User: I have a nanobody designed against a bacterial Pleckstrin homology domain-containing protein from Companilactobacillus halodurans.

Target: MISSIKTTSCFKFSLRKNVMTMFSYIQIIGQSTDAYKGYVDYSISKDKLSITLVRGMRKIKRIIIPISKITDINVGIFYGEDKISFIYDSKQFVFLNTGYGETQYFKDHFLRAVNAYQHTVSF

Starting nanobody: QVQLQESGGGLVQPGGSLRLSCAASGSTLNPFASGWYRQTPGNQRELVATIYLGGGKDYADSLKGRFTISRENAENTVYLQMNSLKPEDTAIYYCKYGLFVKGGSLKAYWGQGTQVTVSS

This is the structural model for those sequences.
Amino acid sequence: MISSIKTTSCFKFSLRKNVMTMFSYIQIIGQSTDAYKGYVDYSISKDKLSITLVRGMRKIKRIIIPISKITDINVGIFYGEDKISFIYDSKQFVFLNTGYGETQYFKDHFLRAVNAYQHTVSF
Amino acid sequence: QVQLQESGGGLVQPGGSLRLSCAASGSTLNPFASGWYRQTPGNQRELVATIYLGGGKDYADSLKGRFTISRENAENTVYLQMNSLKPEDTAIYYCKYGLFVKGGSLKAYWGQGTQVTVSS
């Protein structure tokens, strides 16, 4: 059953930029100074994933992740919901569904982007 | 080293069906994507269908509804069920596996191709 009930709430359209802005709940697991848990905005381009970290209402950091530097992509289940993770810069980035369908949406777009990138570098 | 073996191609009449198989050999695989591309003489390979880790699927727009991709993880095998075949589906069909080598970079593995010919 395709449910339109609020699964699309995992992204937002920015009227001020006329562009789609996606969000997801993530954990960044590494050394304690690099640890993070929370909702982030992200975007995926042809060759990179951009993540904007927030604390409270403030943007604190933007992480630009070249797809070429991503390793160890894993997909699994966490409490019955999709979980996707990868390694970048010796840190684990974990995307978890918190009830908005955000992880499924990220997974589909991210894997599509990785596959498309791989196709261009195979030439 | 991963080797891919396509099978299931051949000659079929318009309106017929074929099921392509692509089996991978080698060590245990966990491809982030696997799928099918096709090529006619003088043209670039074009996407037919991809199945992603976690079950997501992409199809070329012109083929949606006639072709179904699936994967049997236990056998490292990806399938393409092709129904309602048309002469314009005539091409060499290639399977592709996209992998991350353990702790390493992206790699793509391609099969040698299997001919599908749709003709009266």
């Amino acid at each position: 059953m395709i449910s339109s009930i609020k699964t699309t709430s995992c992204f937002k359209f920015s009227l001020r930029k006329n562009v789609m802005t996606m969000f997801s709940y993530i954990q960044i697991i590494g050394q304690s100074t690099d640890a993070y848990k929370g909702y982030v905005d992200y975007s995926i381009s042809k060759d990179k994933l951009s993540i904007t970290l927030v604390r409270g209402m403030r943007k604190i950091k933007r992480i630009i992740i070249p797809i070429s530097k991503i390793t160890d992509i894993n997909v699994g289940i966490f409490y019955g919901e999709d979980k996707i993770s990868f390694i970048y810069d010796s840190k684990q980035f974990v995307f978890l569904n918190t009830g908005y369908g955000e992880t499924q949406y990220f997974k589909d777009h991210f894997l599509r982007a990785v596959n498309a990138y791989q196709h261009t570098v195979s030439f | 080293q991963v080797q891919l073996q396509e099978s299931g191609g051949g000659l079929v009449q318009p309106g017929g069906s074929l099921r392509l198989s692509c089996a991978a050999s080698g060590s245990t695989l966990n491809p982030f994507a696997s799928g099918w591309y096709r090529q006619t003489p003088g043209n670039q390979r074009e996407l037919v269908a991809t199945i992603y880790l976690g079950g997501g699927k992409d199809y070329a727009d012109s083929l949606k509804g006639r072709f179904t991709i699936s994967r049997e993880n236990a056998e490292n095998t990806v399938y393409l069920q092709m129904n309602s075949l048309k002469p314009e589906d005539t091409a060499i069909y290639y399977c592709k596996y996209g992998l991350f080598v353990k702790g390493g970079s992206l790699k793509a593995y391609w099969g040698q191709g299997t001919q599908v010919t749709v003709s009266s």

How does it sit?

Model: Mostly against a target helix. All structures and binding changes here are computed, not measured, and numbering runs sequentially along each chain, with no antibody scheme.

The binder's Phe32 in CDR1 lies against target Val114, Asn115 and Gln118. In CDR2, Tyr52 covers target Leu111, Arg112 and Asn115, while Asp58 forms a salt bridge with Arg112. In CDR3, Lys96 hydrogen-bonds to target Asn115, Leu106 and Ala108 meet Gln118, and Phe100 reaches a target loop at Ile70, Thr71 and Ile73. Framework Tyr37 rests on target His119.

User: Is the binder mutation Asp58→Asn tolerated without loss of affinity?

Model: No, affinity is predicted to fall. Asn is nearly the same shape as Asp but neutral, so it cannot keep the salt bridge to target Arg112. The variant has no reliable placement, which suggests the charge matters. The starting sequence remains the working design.

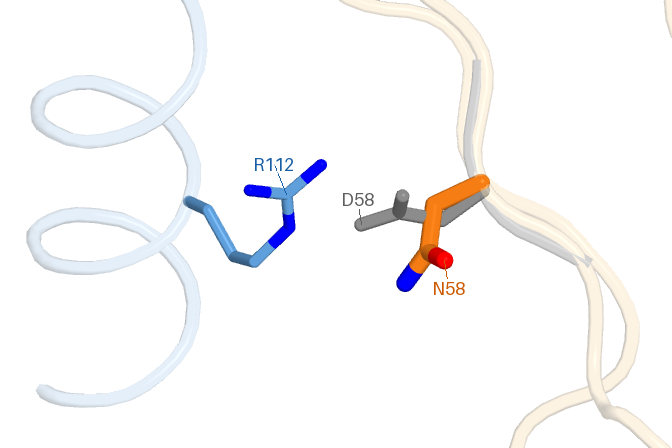
Asp58→Asn near target Arg112, overlaid on the earlier pose, with the old side chain gray, the new one orange and target residues blue. Dashes in these pictures mark polar contacts in a single prediction; the text follows the consensus of the predictions, so the two can differ.

User: Gain, loss or no change from Lys102→Gln?

Model: A predicted gain, and Gln102 joins the working design. The mutation removes a positive charge from CDR3, but neither side chain makes a lasting contact with the target, so the contacts don't explain the improvement.

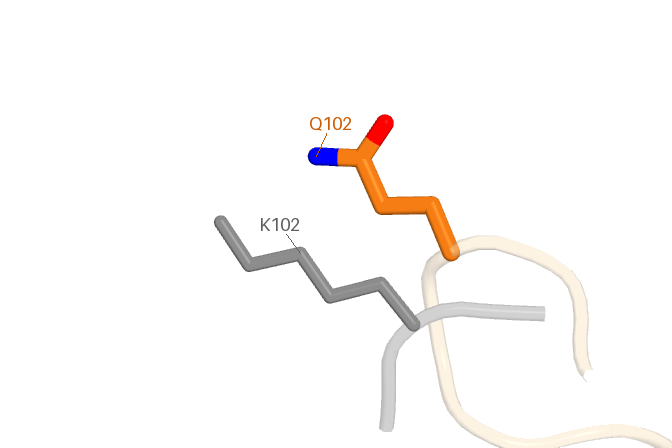
Lys102→Gln, with the old binder overlaid on the new pose and no target residue near enough to draw.

User: How would you describe the impact of Ser34→Glu on binding?

Model: Negative, most likely, so Ser34 stays. This CDR1 serine has no consistent target contact, yet with Glu the binder's position becomes uncertain. A longer, charged side chain may disturb the binder's own packing, though no lost contact identifies the cause.

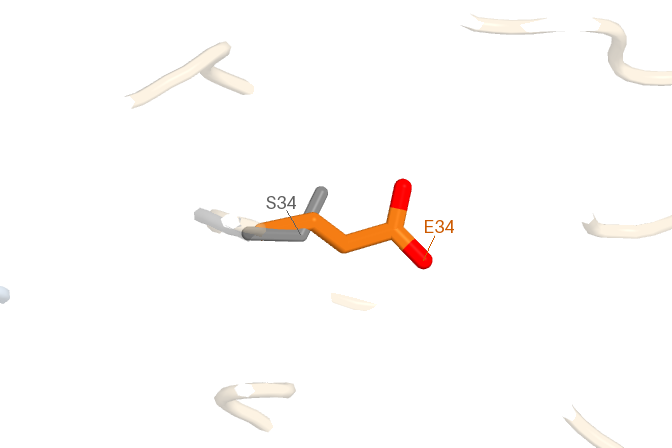
Ser34→Glu, with no target residue within drawing range.

User: Does predicted affinity survive Tyr52→Trp?

Model: No, it drops sharply, and the mutation is discarded. Tyr52 lays its ring across target Leu111, Arg112 and Asn115, whereas the Trp variant finds no dependable fit. Trp is aromatic too, but broader and without the hydroxyl, so this stretch of helix probably needs a more specific match than just a ring.

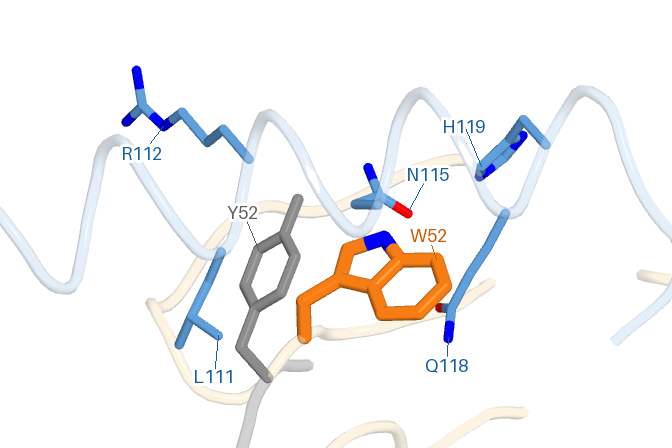
Tyr52→Trp beside target Leu111, Arg112, Asn115, Gln118 and His119.

User: Gain, loss or no change from Gly54→Phe?

Model: A large predicted loss, so Gly54 is kept. This CDR2 glycine only grazes the target's Val75 and Lys107, and with Phe the complex cannot be modelled convincingly. There may be no room for a ring, or the loop may need a backbone shape that glycine adopts easily.

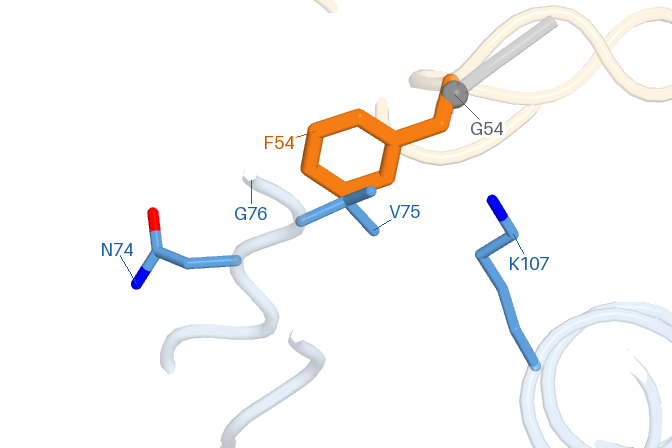
Gly54→Phe overlaid on the earlier pose, near the target's Asn74, Val75, Gly76 and Lys107.

User: What is the impact of Gly98→Val on binding?

Model: Strongly positive, most likely, and Val98 enters the working design. Gly98 in CDR3 hardly reaches target Gln118, while Val sits against it, and the pose shifts. Binder Phe32 leaves Gln118 and picks up target Ile73 and Leu111, and binder Gly104 gains a backbone-to-backbone hydrogen bond with target Asp72. Binder Ala33 comes away from Asn115, and Asp58 loses its packing against Arg112 while keeping the salt bridge.

My inference is that a small branched side chain fills a gap and steadies CDR3, seating Phe32 among more hydrophobic neighbours.

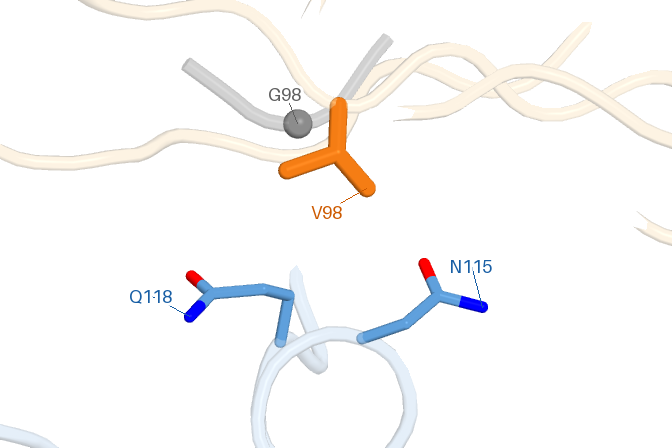
Gly98→Val beside target Asn115 and Gln118.

User: Is Leu106→Glu tolerated without loss of affinity?

Model: No, predicted affinity falls steeply, and Leu106 stays. This CDR3 leucine leans on target Gln118, and with Glu no trustworthy pose emerges. Although glutamine is polar, its carbon stem offers a surface for nonpolar packing. A carboxylate would serve that poorly and be costly to shield from water.

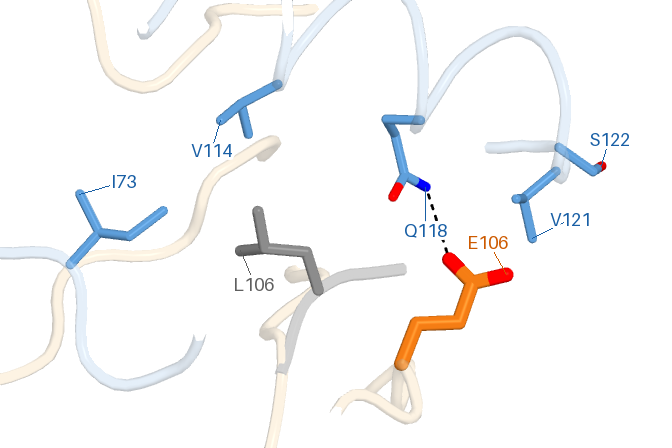
Leu106→Glu with target Ile73, Val114, Gln118, Val121 and Ser122.

User: Gain, loss or no change from Phe32→Tyr?

Model: A heavy loss in the prediction, so Phe32 is retained. Its ring nestles among target Ile73, Leu111, Val114 and Asn115, and adding just a hydroxyl leaves the docking unresolved. That suggests a closely fitted, mostly hydrophobic site with no room or partner for a polar tip.

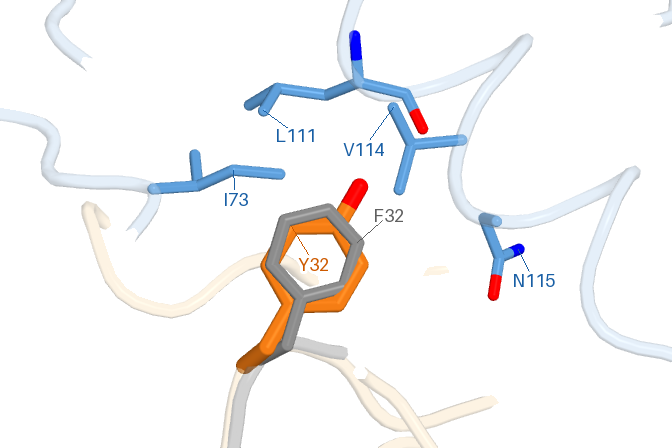
Phe32→Tyr overlaid on the earlier pose, among target Ile73, Leu111, Val114 and Asn115.

User: How would you describe the impact of Asp58→Glu?

Model: Positive, most likely, and the working design takes on Glu58. It keeps the negative charge and adds a carbon of reach. The modelled contact with target Arg112 changes from a salt bridge to side-chain packing, so a stronger ion pair is not the evident explanation. Elsewhere in CDR2, Tyr52 gains a hydrogen bond to target Asn115 and Leu53 gains contact with target Asn74. The extra length may let the whole loop settle better.

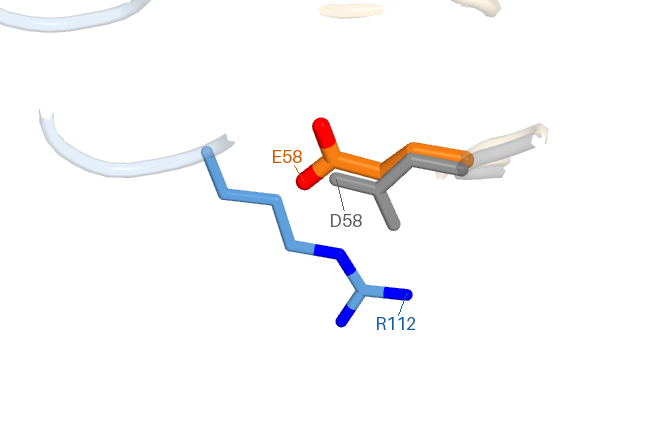
Asp58→Glu next to target Arg112.

User: Does predicted affinity hold up with Phe100→Tyr?

Model: No, it falls a long way, and Phe100 stays. Phe lies against target Ile73. Tyr instead hydrogen-bonds to that residue's backbone, and binder Leu53 loses its contact with target Asn74. The new bond apparently does not repay the lost nonpolar packing, perhaps because both partners must give up water to form it.

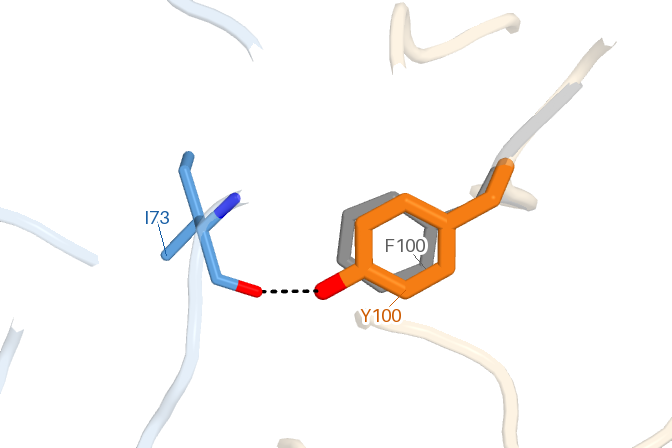
Phe100→Tyr next to target Ile73.

User: Gain, loss or no change from Tyr52→Asp?

Model: A major predicted loss, leaving Tyr52 in place. Tyr now both covers target Leu111, Arg112 and Asn115 and hydrogen-bonds to Asn115. With Asp, the binder has no well-defined position. An acid near Arg112 might look attractive, but this short side chain probably cannot replace the ring's surface or the hydroxyl's reach.

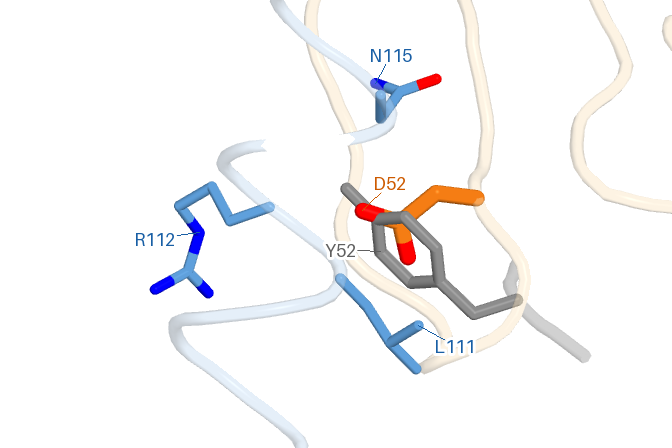
Tyr52→Asp beside target Leu111, Arg112 and Asn115.

User: And the impact of Glu58→Tyr on binding?

Model: Very negative, most likely, so Glu58 remains. Glu runs alongside target Arg112, and although aromatic rings can stack on arginine, the Tyr variant yields no credible arrangement. With Asn also faring poorly, the simplest reading is that this position favors a negative charge, even without a modelled salt bridge.

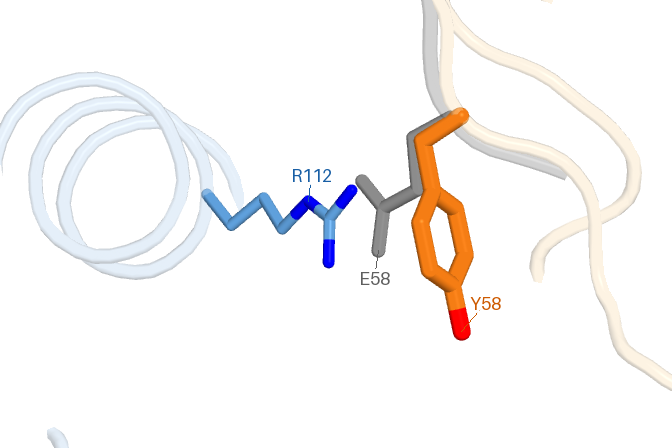
Glu58→Tyr overlaid on the earlier pose, near target Arg112.

User: Is Phe100→Ala tolerated without loss of affinity?

Model: No, the predicted loss is large, and the working design is unchanged. Ala removes the ring that meets target Ile73, and the pose becomes unreliable. A methyl group is nonpolar but presumably too short to anchor CDR3 on that loop.

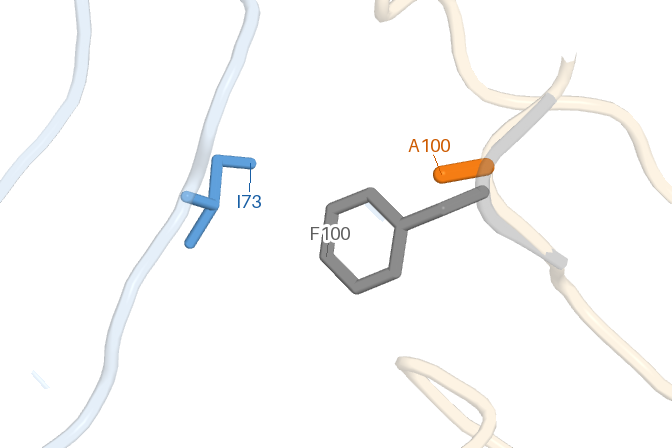
Phe100→Ala near target Ile73.

User: Gain, loss or no change from Val98→Ile?

Model: A steep predicted loss, so Val98 stays. Val fits against target Gln118, while Ile, only one carbon larger, leaves the binder without a settled placement. The space seems narrowly sized, with Gly underfilling it and Ile overfilling it.

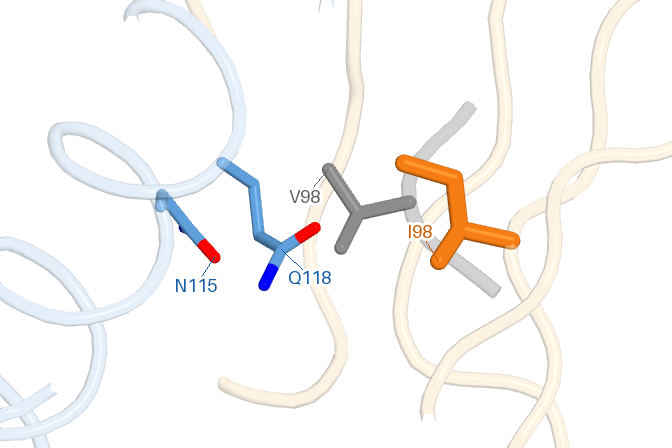
Val98→Ile beside target Asn115 and Gln118.

User: How would you describe the impact of Lys57→Arg?

Model: Negligible, most likely, and the working design keeps Lys57. Both side chains are long and positive, and both merely brush target Arg112. This CDR2 position seems peripheral enough to accept a like-for-like swap.

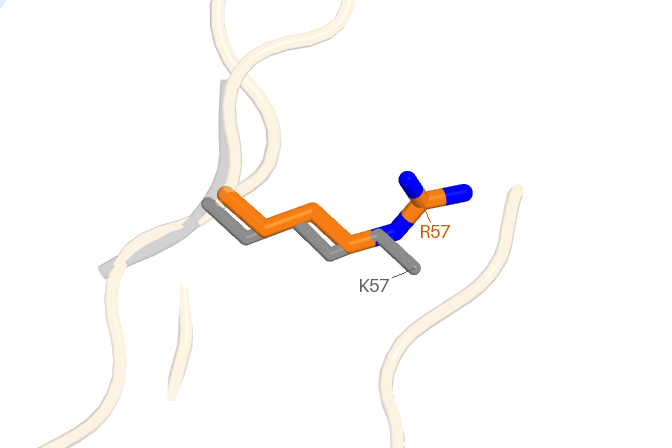
Lys57→Arg, with no target residue close enough to appear.

User: Is affinity expected to withstand Phe100→Gly?

Model: No, it is expected to drop greatly, and Phe100 is kept. Gly offers no side chain to target Ile73 and may loosen CDR3, and the variant cannot be placed with any certainty. Alongside Ala and Tyr, this points to a need for a sizeable, fully nonpolar side chain.

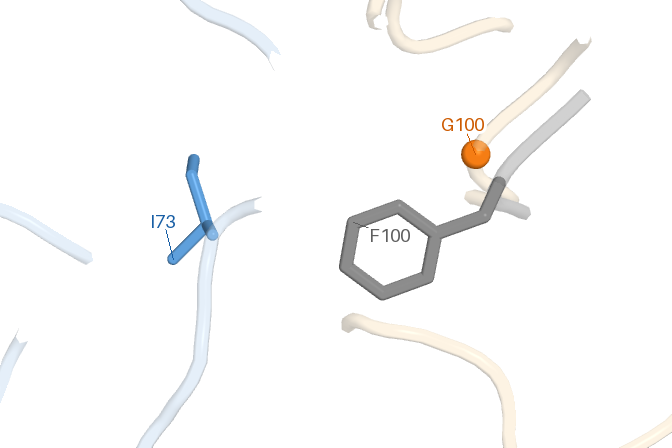
Phe100→Gly overlaid on the earlier pose, near target Ile73.

User: Gain, loss or no change from Tyr52→Arg?

Model: A large computed loss, so Tyr52 stays. Arg gives up the ring that spans target Leu111, Arg112 and Asn115 and brings a positive charge near Arg112, and no stable pose is apparent. Repulsion may contribute, but Trp and Asp also do badly, so the common cause is probably losing tyrosine's particular shape and hydroxyl.

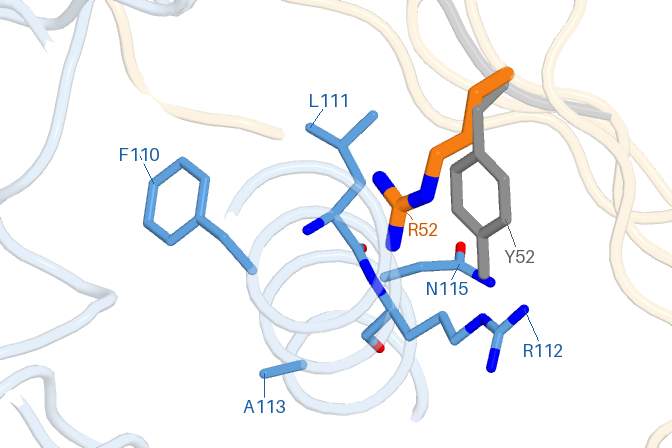
Tyr52→Arg with target Phe110, Leu111, Arg112, Ala113 and Asn115.

User: What impact does Phe32→Leu have on binding?

Model: Strongly negative, most likely, and Phe32 is retained. Leu still touches target Ile73, Leu111 and Val114 but loses Asn115, which binder Ala33 now contacts. Such modest changes only partly explain so large a drop. Considering Tyr as well, the site seems to need the flat, unsubstituted ring of Phe.

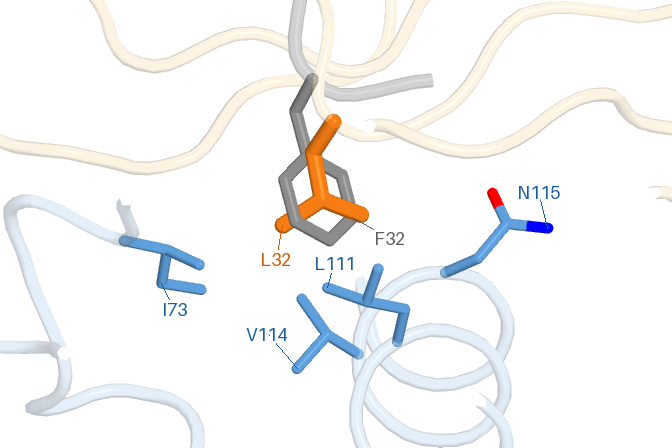
Phe32→Leu among target Ile73, Leu111, Val114 and Asn115.

User: Which design comes out best overall?

Model: The one carrying Asp58→Glu/Gly98→Val/Lys102→Gln. It is predicted to bind far better than the starting nanobody, with a confidently modelled interface.

Final sequence: QVQLQESGGGLVQPGGSLRLSCAASGSTLNPFASGWYRQTPGNQRELVATIYLGGGKEYADSLKGRFTISRENAENTVYLQMNSLKPEDTAIYYCKYVLFVQGGSLKAYWGQGTQVTVSS

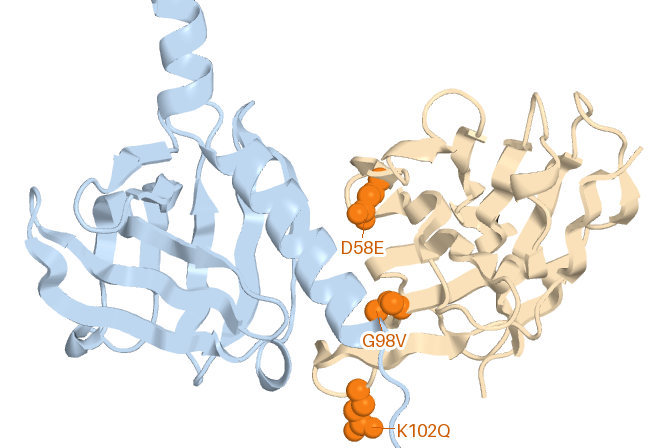
The whole final complex, with the target pale blue, the binder pale orange and the side chains that differ from the start as orange spheres.

User: What does this target want from a binder?

Model: The predictions favor a close fit along the target helix from Leu111 to His119 and the neighbouring stretch from Asp72 to Val75. On the binder, that means Phe32 in the hydrophobic patch of Ile73, Leu111 and Val114, Phe100 against Ile73, and Tyr52 lying along the helix and hydrogen-bonding to Asn115. Target Gln118 suits nonpolar partners, with Val-sized bulk at binder position 98 and Leu at 106. Target Arg112 favors an acid at position 58, Glu more than Asp.

Binder Tyr37 and Lys96 also hydrogen-bond to Asn115, and Tyr37 and Trp110 meet His119, though no variant tests them. Gln is favored over Lys at 102 for unclear reasons, and 57 takes Lys or Arg.

The predictions argue against adding a hydroxyl to Phe32 or Phe100, shrinking either one, or replacing Tyr52. They also disfavor extra bulk at 54, going beyond Val at 98, a neutral residue at 58, and Glu at 34 or 106.